The target is the phage transcriptional regulator AlpA from Nitrosomonadales.

Target sequence: MKLLKLPQVLGLTAKSRSTHYHEIKIGLMPPPVRLGEQSVAWVESEILAINAARISGQSDEQIKQLVKKLVSDRKELCGVAA

Starting nanobody, numbered sequentially along the chain: QLQLVESGGGLVQPGGSLRLSCAASGFTSDDDFMAWVRQPHGKGLEYIAQINKRGSFIYYSDSVKGRFTISRDNAKNTLYLQMNSLKPEDTAMYYCAKSVRTYEGIYFYKGQGTQVTVSS

The two are predicted to dock like this:
Amino acid sequence: MKLLKLPQVLGLTAKSRSTHYHEIKIGLMPPPVRLGEQSVAWVESEILAINAARISGQSDEQIKQLVKKLVSDRKELCGVAA
Amino acid sequence: QLQLVESGGGLVQPGGSLRLSCAASGFTSDDDFMAWVRQPHGKGLEYIAQINKRGSFIYYSDSVKGRFTISRDNAKNTLYLQMNSLKPEDTAMYYCAKSVRTYEGIYFYKGQGTQVTVSS
């Protein structure tokens, strides 16, 4: 599982910092995972999946469902509740 | 009229090379990136490479890293993909994609695709 810091995520999505966090808030972008008490990162495969979905012409509703699925799949990978 | 037209696909033997091109036309706004994605028959899109306008941000998927090279010529509005050491698993329809920033948001465009077939 490859993790990205914010500058790499913004490079992949071509979004401003404010847009990125707004999209997280409204369910269009996967939220980060914690690396420590004050450090966060994003799962690369999740960011790429969002990009691919948008390139495919998926609607905002489809993107929200994809985000829910991606976050749900994290619990399967971890084996321990986040 | 906004268009992305891919070319350069074809049939090639394993270990061979191909160079894909994507001509972009009708885009008046600066884009933030161009990308190559591929779709093997009966499967979903796989994100393989991306380059921003300045060339300062480049991404490759692990499946192609070290074998494929993305580049762009902004004066010609053309995106390239040099594909070396081709494998049968690289067989797919290859699509060019472009993001476009507007006052209404970021829009994504995808071309019609060019077929790459790697077979002995």
């Amino acid at each position: 599982m490859k993790l990205l810091k914010l500058p790499q995520v913004l490079g992949l999505t071509a979004k401003s910092r404010s847009t990125h966090y707004h999209e997280i808030k409204i369910g269009l972008m996967p939220p980060p995972v914690r690396l420590g008490e004050q450090s966060v990162a994003w799962v690369e495969s999740e960011i790429l999946a969002i990009n691919a979905a948008r390139i495919s012409g998926q609607s905002d509703e489809q993107i929200k469902q994809l985000v829910k699925k991606l976050v749900s799949d994290r619990k399967e990978l971890c084996g321990v509740a986040a | 009229q906004l268009q992305l037209v891919e070319s350069g696909g074809g049939l090639v033997q394993p270990g061979g090379s191909l160079r894909l091109s994507c001509a972009a036309s009708g885009f008046t706004s600066d884009d933030d990136f161009m990308a190559w994605v591929r779709q093997p028959h009966g499967k979903g899109l796989e994100y393989i490479a991306q380059i921003n306008k300045r060339g300062s941000f480049i991404y490759y998927s692990d499946s192609v890293k070290g074998r494929f090279t993305i580049s762009r010529d902004n004066a010609k509005n053309t995106l390239y993909l040099q594909m070396n050491s081709l494998k049968p698993e690289d067989t797919a329809m290859y699509y060019c994609a472009k993001s476009v920033r507007t006052y209404e948001g970021i829009y994504f465009y995808k071309g019609q695709g060019t077929q790459v077939t790697v077979s002995s």

All structures and outcomes below are computed predictions, untested by experiment.

## Step 1: Tyr59 to Asn

The Tyr59 to Asn variant was predicted to bind far worse than the starting design, which remained the reference. The binder's Tyr59 had rested against Leu12, Glu44 and Leu48 of the target, whereas with Asn no reliable binding arrangement emerged. A short, polar amide probably could not replace a broad ring against the leucines.

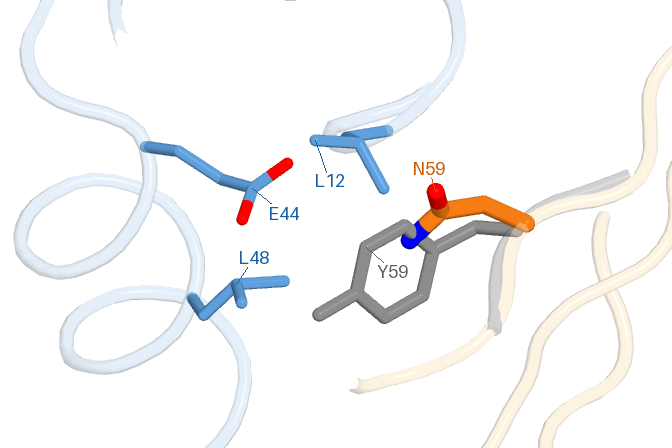
Tyr59 (gray) to Asn (orange), overlaid on the reference pose, with target Leu12, Glu44 and Leu48 in blue. Dashes in these pictures mark polar contacts in a single prediction; the discussion ignores those that don't recur across predictions.

## Step 2: Phe108 to Tyr

For Phe108 to Tyr, the prediction was much stronger binding. Both rings lay against target Arg54 and Ile55, so the contacts did not explain the gain, although a hydroxyl may suit the polar surroundings of an arginine. This variant became the reference.

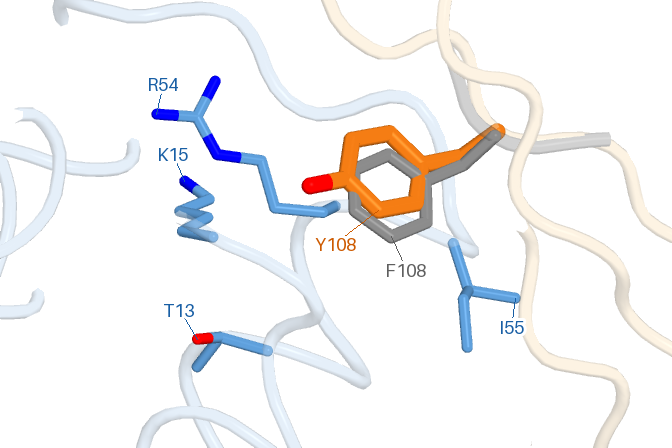
Phe108 to Tyr, with target Thr13, Lys15, Arg54 and Ile55.

## Step 3: Tyr59 to Leu

The Tyr59 to Leu variant's modelled grip was far looser than that of the reference. Leu still touched target Leu12, Glu44 and Leu48. Elsewhere, binder Phe57 lost contact with target Gly11, and binder Ile106 reached target Ala14. Hydrophobicity alone seemed insufficient at position 59, and the flat ring of Tyr was retained.

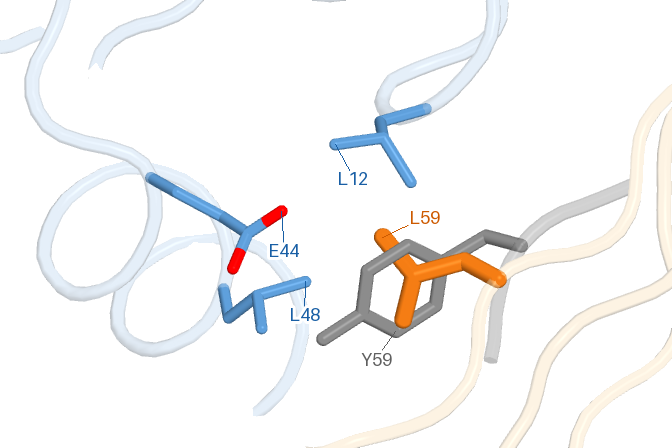
Tyr59 to Leu, beside target Leu12, Glu44 and Leu48.

## Step 4: Phe33 to Leu

Changing Phe33 to Leu lowered the binder's predicted affinity. Either side chain met target Ala14, which binder Ile106 now also touched, but the hydrogen bond from binder Tyr47 to target Asn51 disappeared. The smaller residue may have let the interface settle differently. Phe33 was kept.

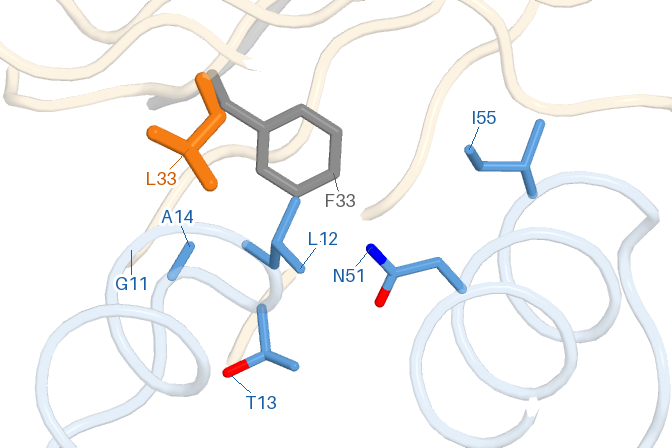
Phe33 to Leu, with target Gly11 through Ala14, Asn51 and Ile55.

## Step 5: Tyr108 to Gln

Consider Tyr108 to Gln, which severely weakened predicted binding. Tyr had leaned on target Arg54 and Ile55, but the Gln variant could not be placed on the target with confidence. Loss of the ring's packing surface was a plausible cause, and the reference stood.

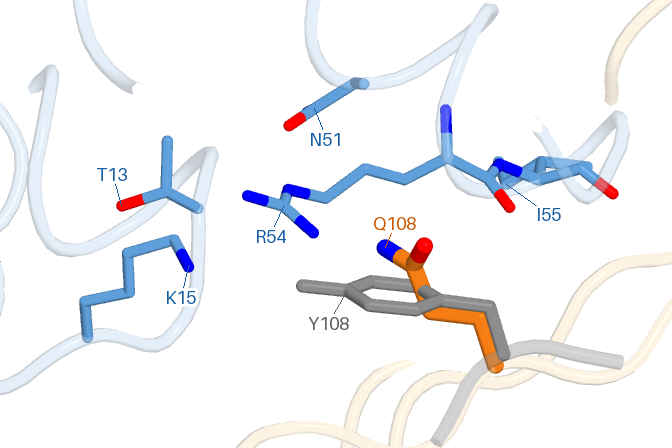
Tyr108 to Gln, near target Thr13, Lys15, Asn51, Arg54 and Ile55.

## Step 6: Ile106 to Val

The Ile106 to Val variant was computed to bind worse and was set aside. Ile had packed against target Lys15, while Val only grazed target Thr13, Ala14 and Lys15. One carbon shorter, it probably lacked the reach to engage this loop.

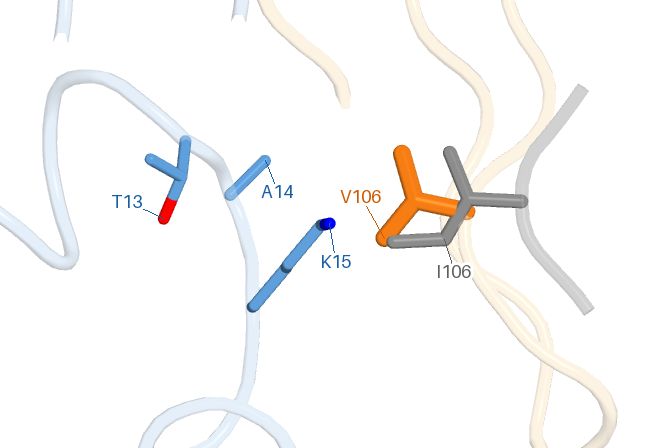
Ile106 to Val, beside target Thr13, Ala14 and Lys15.

## Step 7: Ile106 to Gln

For Ile106 to Gln, the computed verdict was better binding. Where Ile had simply rested against target Lys15, Gln formed hydrogen bonds to that residue and to the backbone of target Thr13. Loops often leave backbone groups free to pair, and an amide on a flexible side chain appeared well suited to reaching them. The new reference carried both Gln106 and Tyr108.

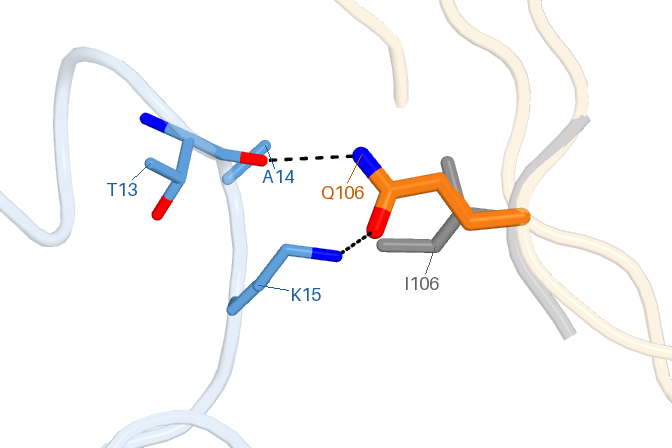
Ile106 to Gln, with target Thr13, Ala14 and Lys15.

## Step 8: Ser29 to Asp

With Ser29 changed to Asp, the predicted grip was about as tight as before. Neither residue made a lasting contact with the target, which probably explained why the added charge mattered little. The reference kept Ser29.

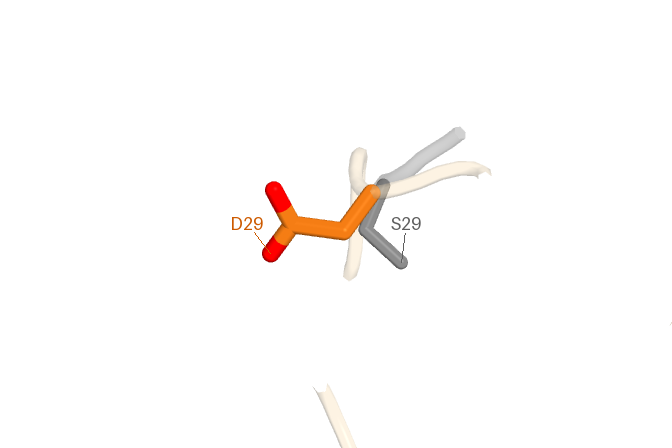
Ser29 to Asp, with no target residue near enough to be drawn.

## Step 9: Asn52 to Met

Introducing the Asn52 to Met substitution reduced the computed affinity. Asn had no persistent partner on the target, and Met gained one in Ala14. However, binder Phe33 exchanged target Ala14 for Thr13 and Ile55, binder Tyr59 lost target Glu44, and a salt bridge between binder Asp62 and target Lys2 was broken. Met may have won its contact by displacing a neighbour, and it was not retained.

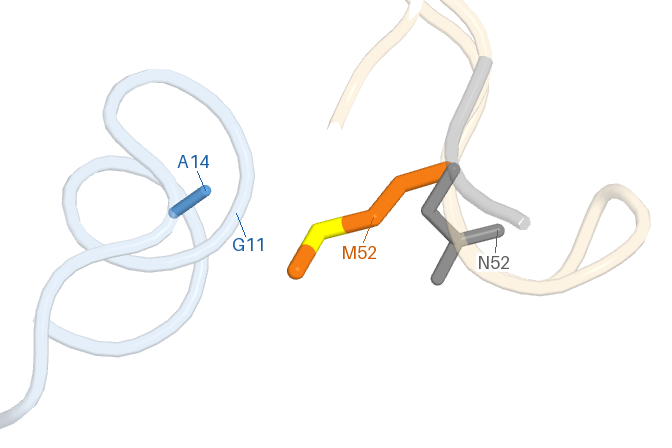
Asn52 to Met, near target Gly11 and Ala14.

## Step 10: Tyr59 to Met

Next came Tyr59 to Met, which hurt predicted binding. Met kept the contacts with target Leu12 and Leu48 but not Glu44. Binder Leu45 came against target Ser56, while binder Asp62 lost its salt bridge to target Lys2. A flexible nonpolar chain apparently replaced only part of the ring's surface, and Tyr59 stayed.

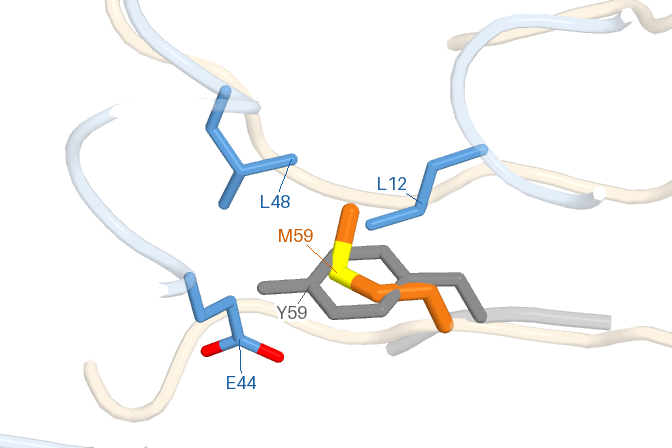
Tyr59 to Met, with target Leu12, Glu44 and Leu48.

## Step 11: Tyr59 to Glu

The Tyr59 to Glu variant was predicted to bind far more weakly and was discarded. The packing of Tyr against target Leu12, Glu44 and Leu48 gave way to a complex of uncertain geometry. A carboxylate here would probably sit poorly against the leucines and be repelled by Glu44.

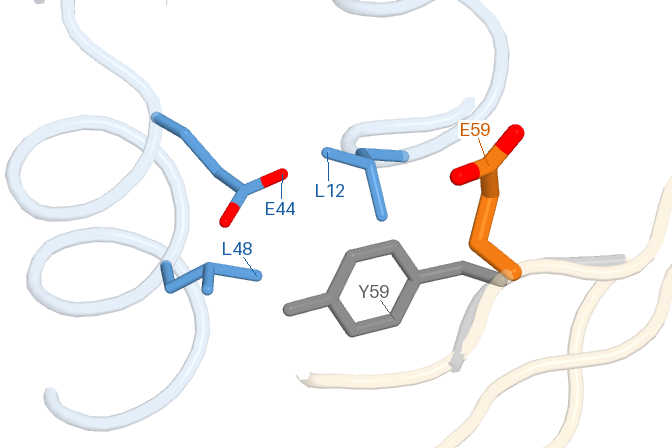
Tyr59 to Glu, overlaid on the reference pose, with target Leu12, Glu44 and Leu48.

## Step 12: Tyr59 to Arg

For Tyr59 to Arg, the prediction was much poorer binding. Arg might in principle have paired with target Glu44, yet it lost both that residue and target Leu48, keeping only Leu12. Binder Val37 and Leu45 gained contacts with target Ile55 and Ser56, respectively, but binder Tyr47 lost its hydrogen bond to target Asn51. Binder Asp62 also left target Lys2 and lay near the like-charged Glu44. Opposite charge seemed no substitute for fit, and the reference was unchanged.

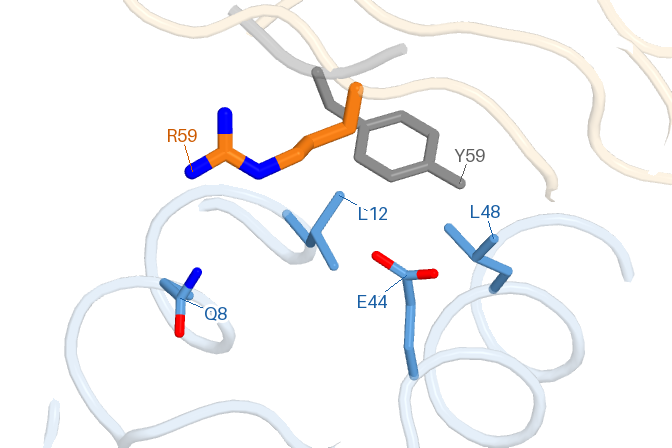
Tyr59 to Arg, among target Gln8, Leu12, Glu44 and Leu48.

## Step 13: Tyr108 to Gln

The Tyr108 to Gln variant, this time with Gln106 present, had a looser modelled grip than the reference. In this background, Tyr108 formed a hydrogen bond to target Lys15 besides lying against target Arg54 and Ile55. Gln108 preserved the packing partners but lost the bond, perhaps because it was too short. Tyr108 remained.

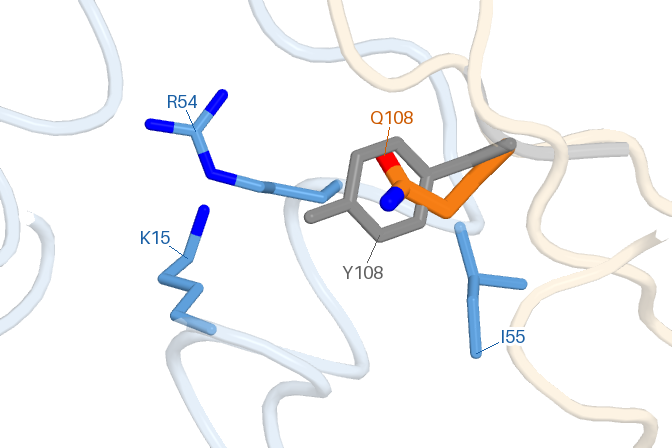
Tyr108 to Gln, with target Lys15, Arg54 and Ile55.

## Step 14: Tyr108 to Leu

Changing Tyr108 to Leu sharply lowered the expected affinity. Leu still touched target Arg54 and Ile55, but its side chain could not hydrogen-bond to target Lys15. Having neither a ring nor a polar tip may have made it costlier than Gln in the same background. It was not carried forward.

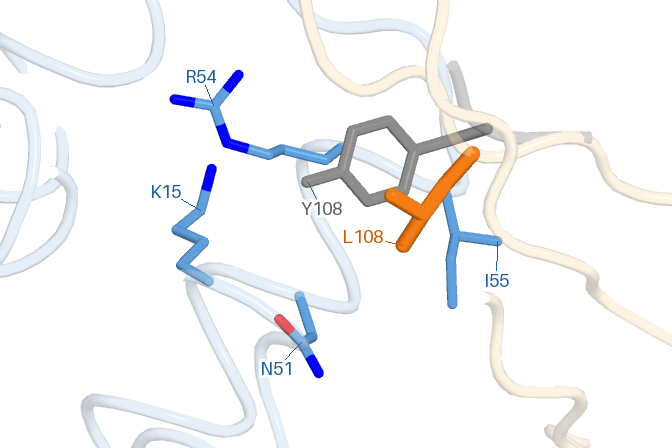
Tyr108 to Leu, near target Lys15, Asn51, Arg54 and Ile55.

## Step 15: Gln106 to Thr

Now take Gln106 to Thr, which impaired predicted binding. The hydrogen bonds to target Lys15 and the Thr13 backbone vanished, leaving Thr106 without a consistent contact. Binder Tyr59 also parted from target Glu44, and binder Asp62 from target Lys2. Like Val, Thr was probably too short, whatever its polarity. Gln106 was kept.

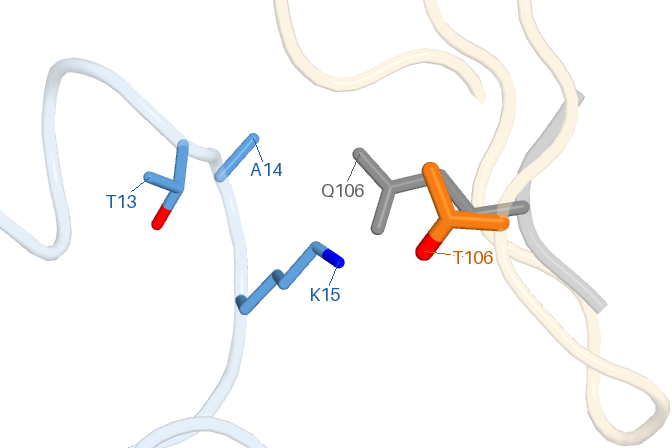
Gln106 to Thr, beside target Thr13, Ala14 and Lys15.

## Step 16: Gln50 to Tyr

The Gln50 to Tyr variant was computed to bind far worse. Gln had hydrogen-bonded to the backbone of target Gly11 and Leu12 while packing against Leu12, and with Tyr no dependable model of the complex was obtained. The bulky ring probably could neither fit the space nor reproduce the amide's bonds. The reference stood.

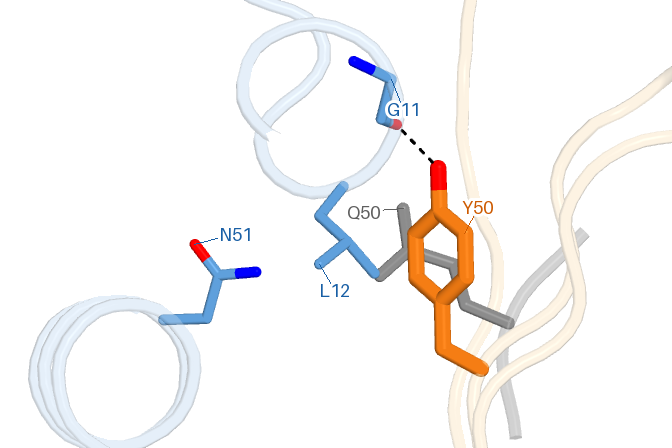
Gln50 to Tyr, with target Gly11, Leu12 and Asn51.

## Step 17: Phe57 to Tyr

For Phe57 to Tyr, the computed result was a large loss of binding. Phe had covered target Gln8, Gly11 and Leu12, whereas Tyr touched only Gln8. Binder Gln50 lost its bond to the target Gly11 backbone, binder Tyr59 lost target Leu12, and binder Phe33 traded target Ala14 for Thr13, Asn51 and Ile55. Accommodating the hydroxyl may have shifted the binder against this helix. Phe57 was retained.

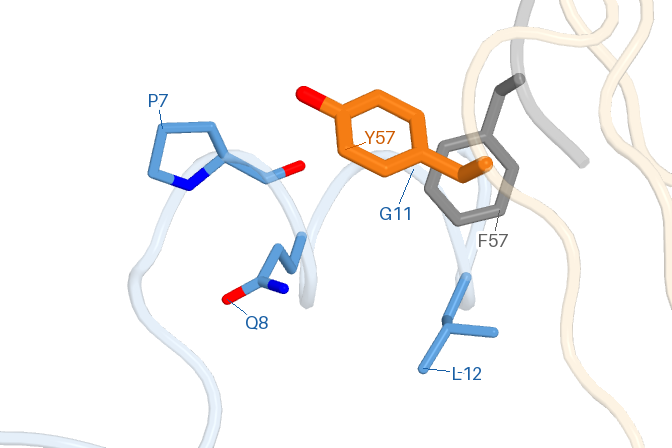
Phe57 to Tyr, near target Pro7, Gln8, Gly11 and Leu12.

## Step 18: Tyr59 to Leu

With Gln106 now in place, the Tyr59 to Leu variant's predicted grip was again far looser. Leu retained target Leu12, Glu44 and Leu48 as neighbours, but binder Gln50 lost its bond to the target Gly11 backbone and binder Asp62 its salt bridge to target Lys2. Binder Phe33 gained target Thr13. The Tyr ring may have helped to position its neighbours, and it stayed.

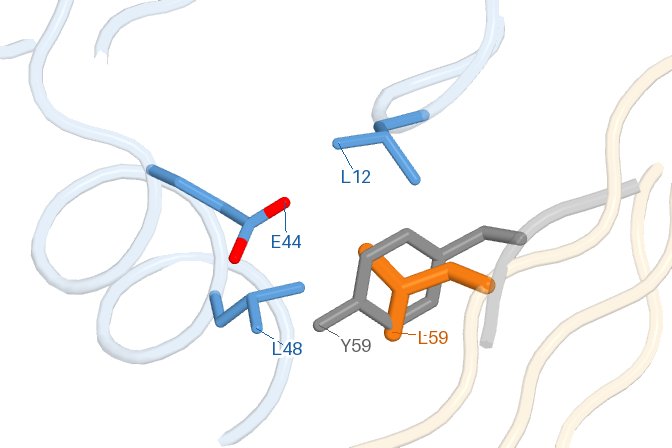
Tyr59 to Leu, with target Leu12, Glu44 and Leu48.

## What the target wants from a binder

The best design was the reference from step 7. It combined Phe108 to Tyr with Ile106 to Gln and was predicted to bind far better than the start.

Final sequence: QLQLVESGGGLVQPGGSLRLSCAASGFTSDDDFMAWVRQPHGKGLEYIAQINKRGSFIYYSDSVKGRFTISRDNAKNTLYLQMNSLKPEDTAMYYCAKSVRTYEGQYYYKGQGTQVTVSS

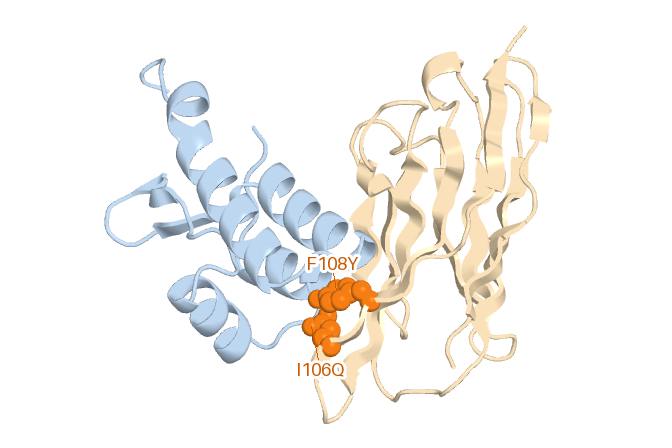
The final complex, with the target pale blue, the binder pale orange and the substituted Gln106 and Tyr108 side chains as orange spheres.

The predictions favored aromatic rings against the target's helices: Phe57 over target Gln8, Gly11 and Leu12, Tyr59 over target Leu12, Glu44 and Leu48, and Tyr108 over target Arg54 and Ile55, with a hydrogen bond to Lys15. Binder Phe33 was likewise preferred to Leu at target Ala14. Where the target offered backbone groups, the predictions favored long amides, with binder Gln50 bonding to Gly11 and Leu12, and binder Gln106 to Thr13 as well as to Lys15. Binder Tyr47, Ala97 and Lys110 added packing around target Ile55, but were never varied.

The changes disfavored by the predictions were non-aromatic residues at binder positions 59 and 108, short branched residues at 106, Tyr at 50 or 57, and Met at 52. The same added hydroxyl was strongly favored at 108 and strongly disfavored at 57, so even a conservative substitution had to be judged against the patch of target it faced.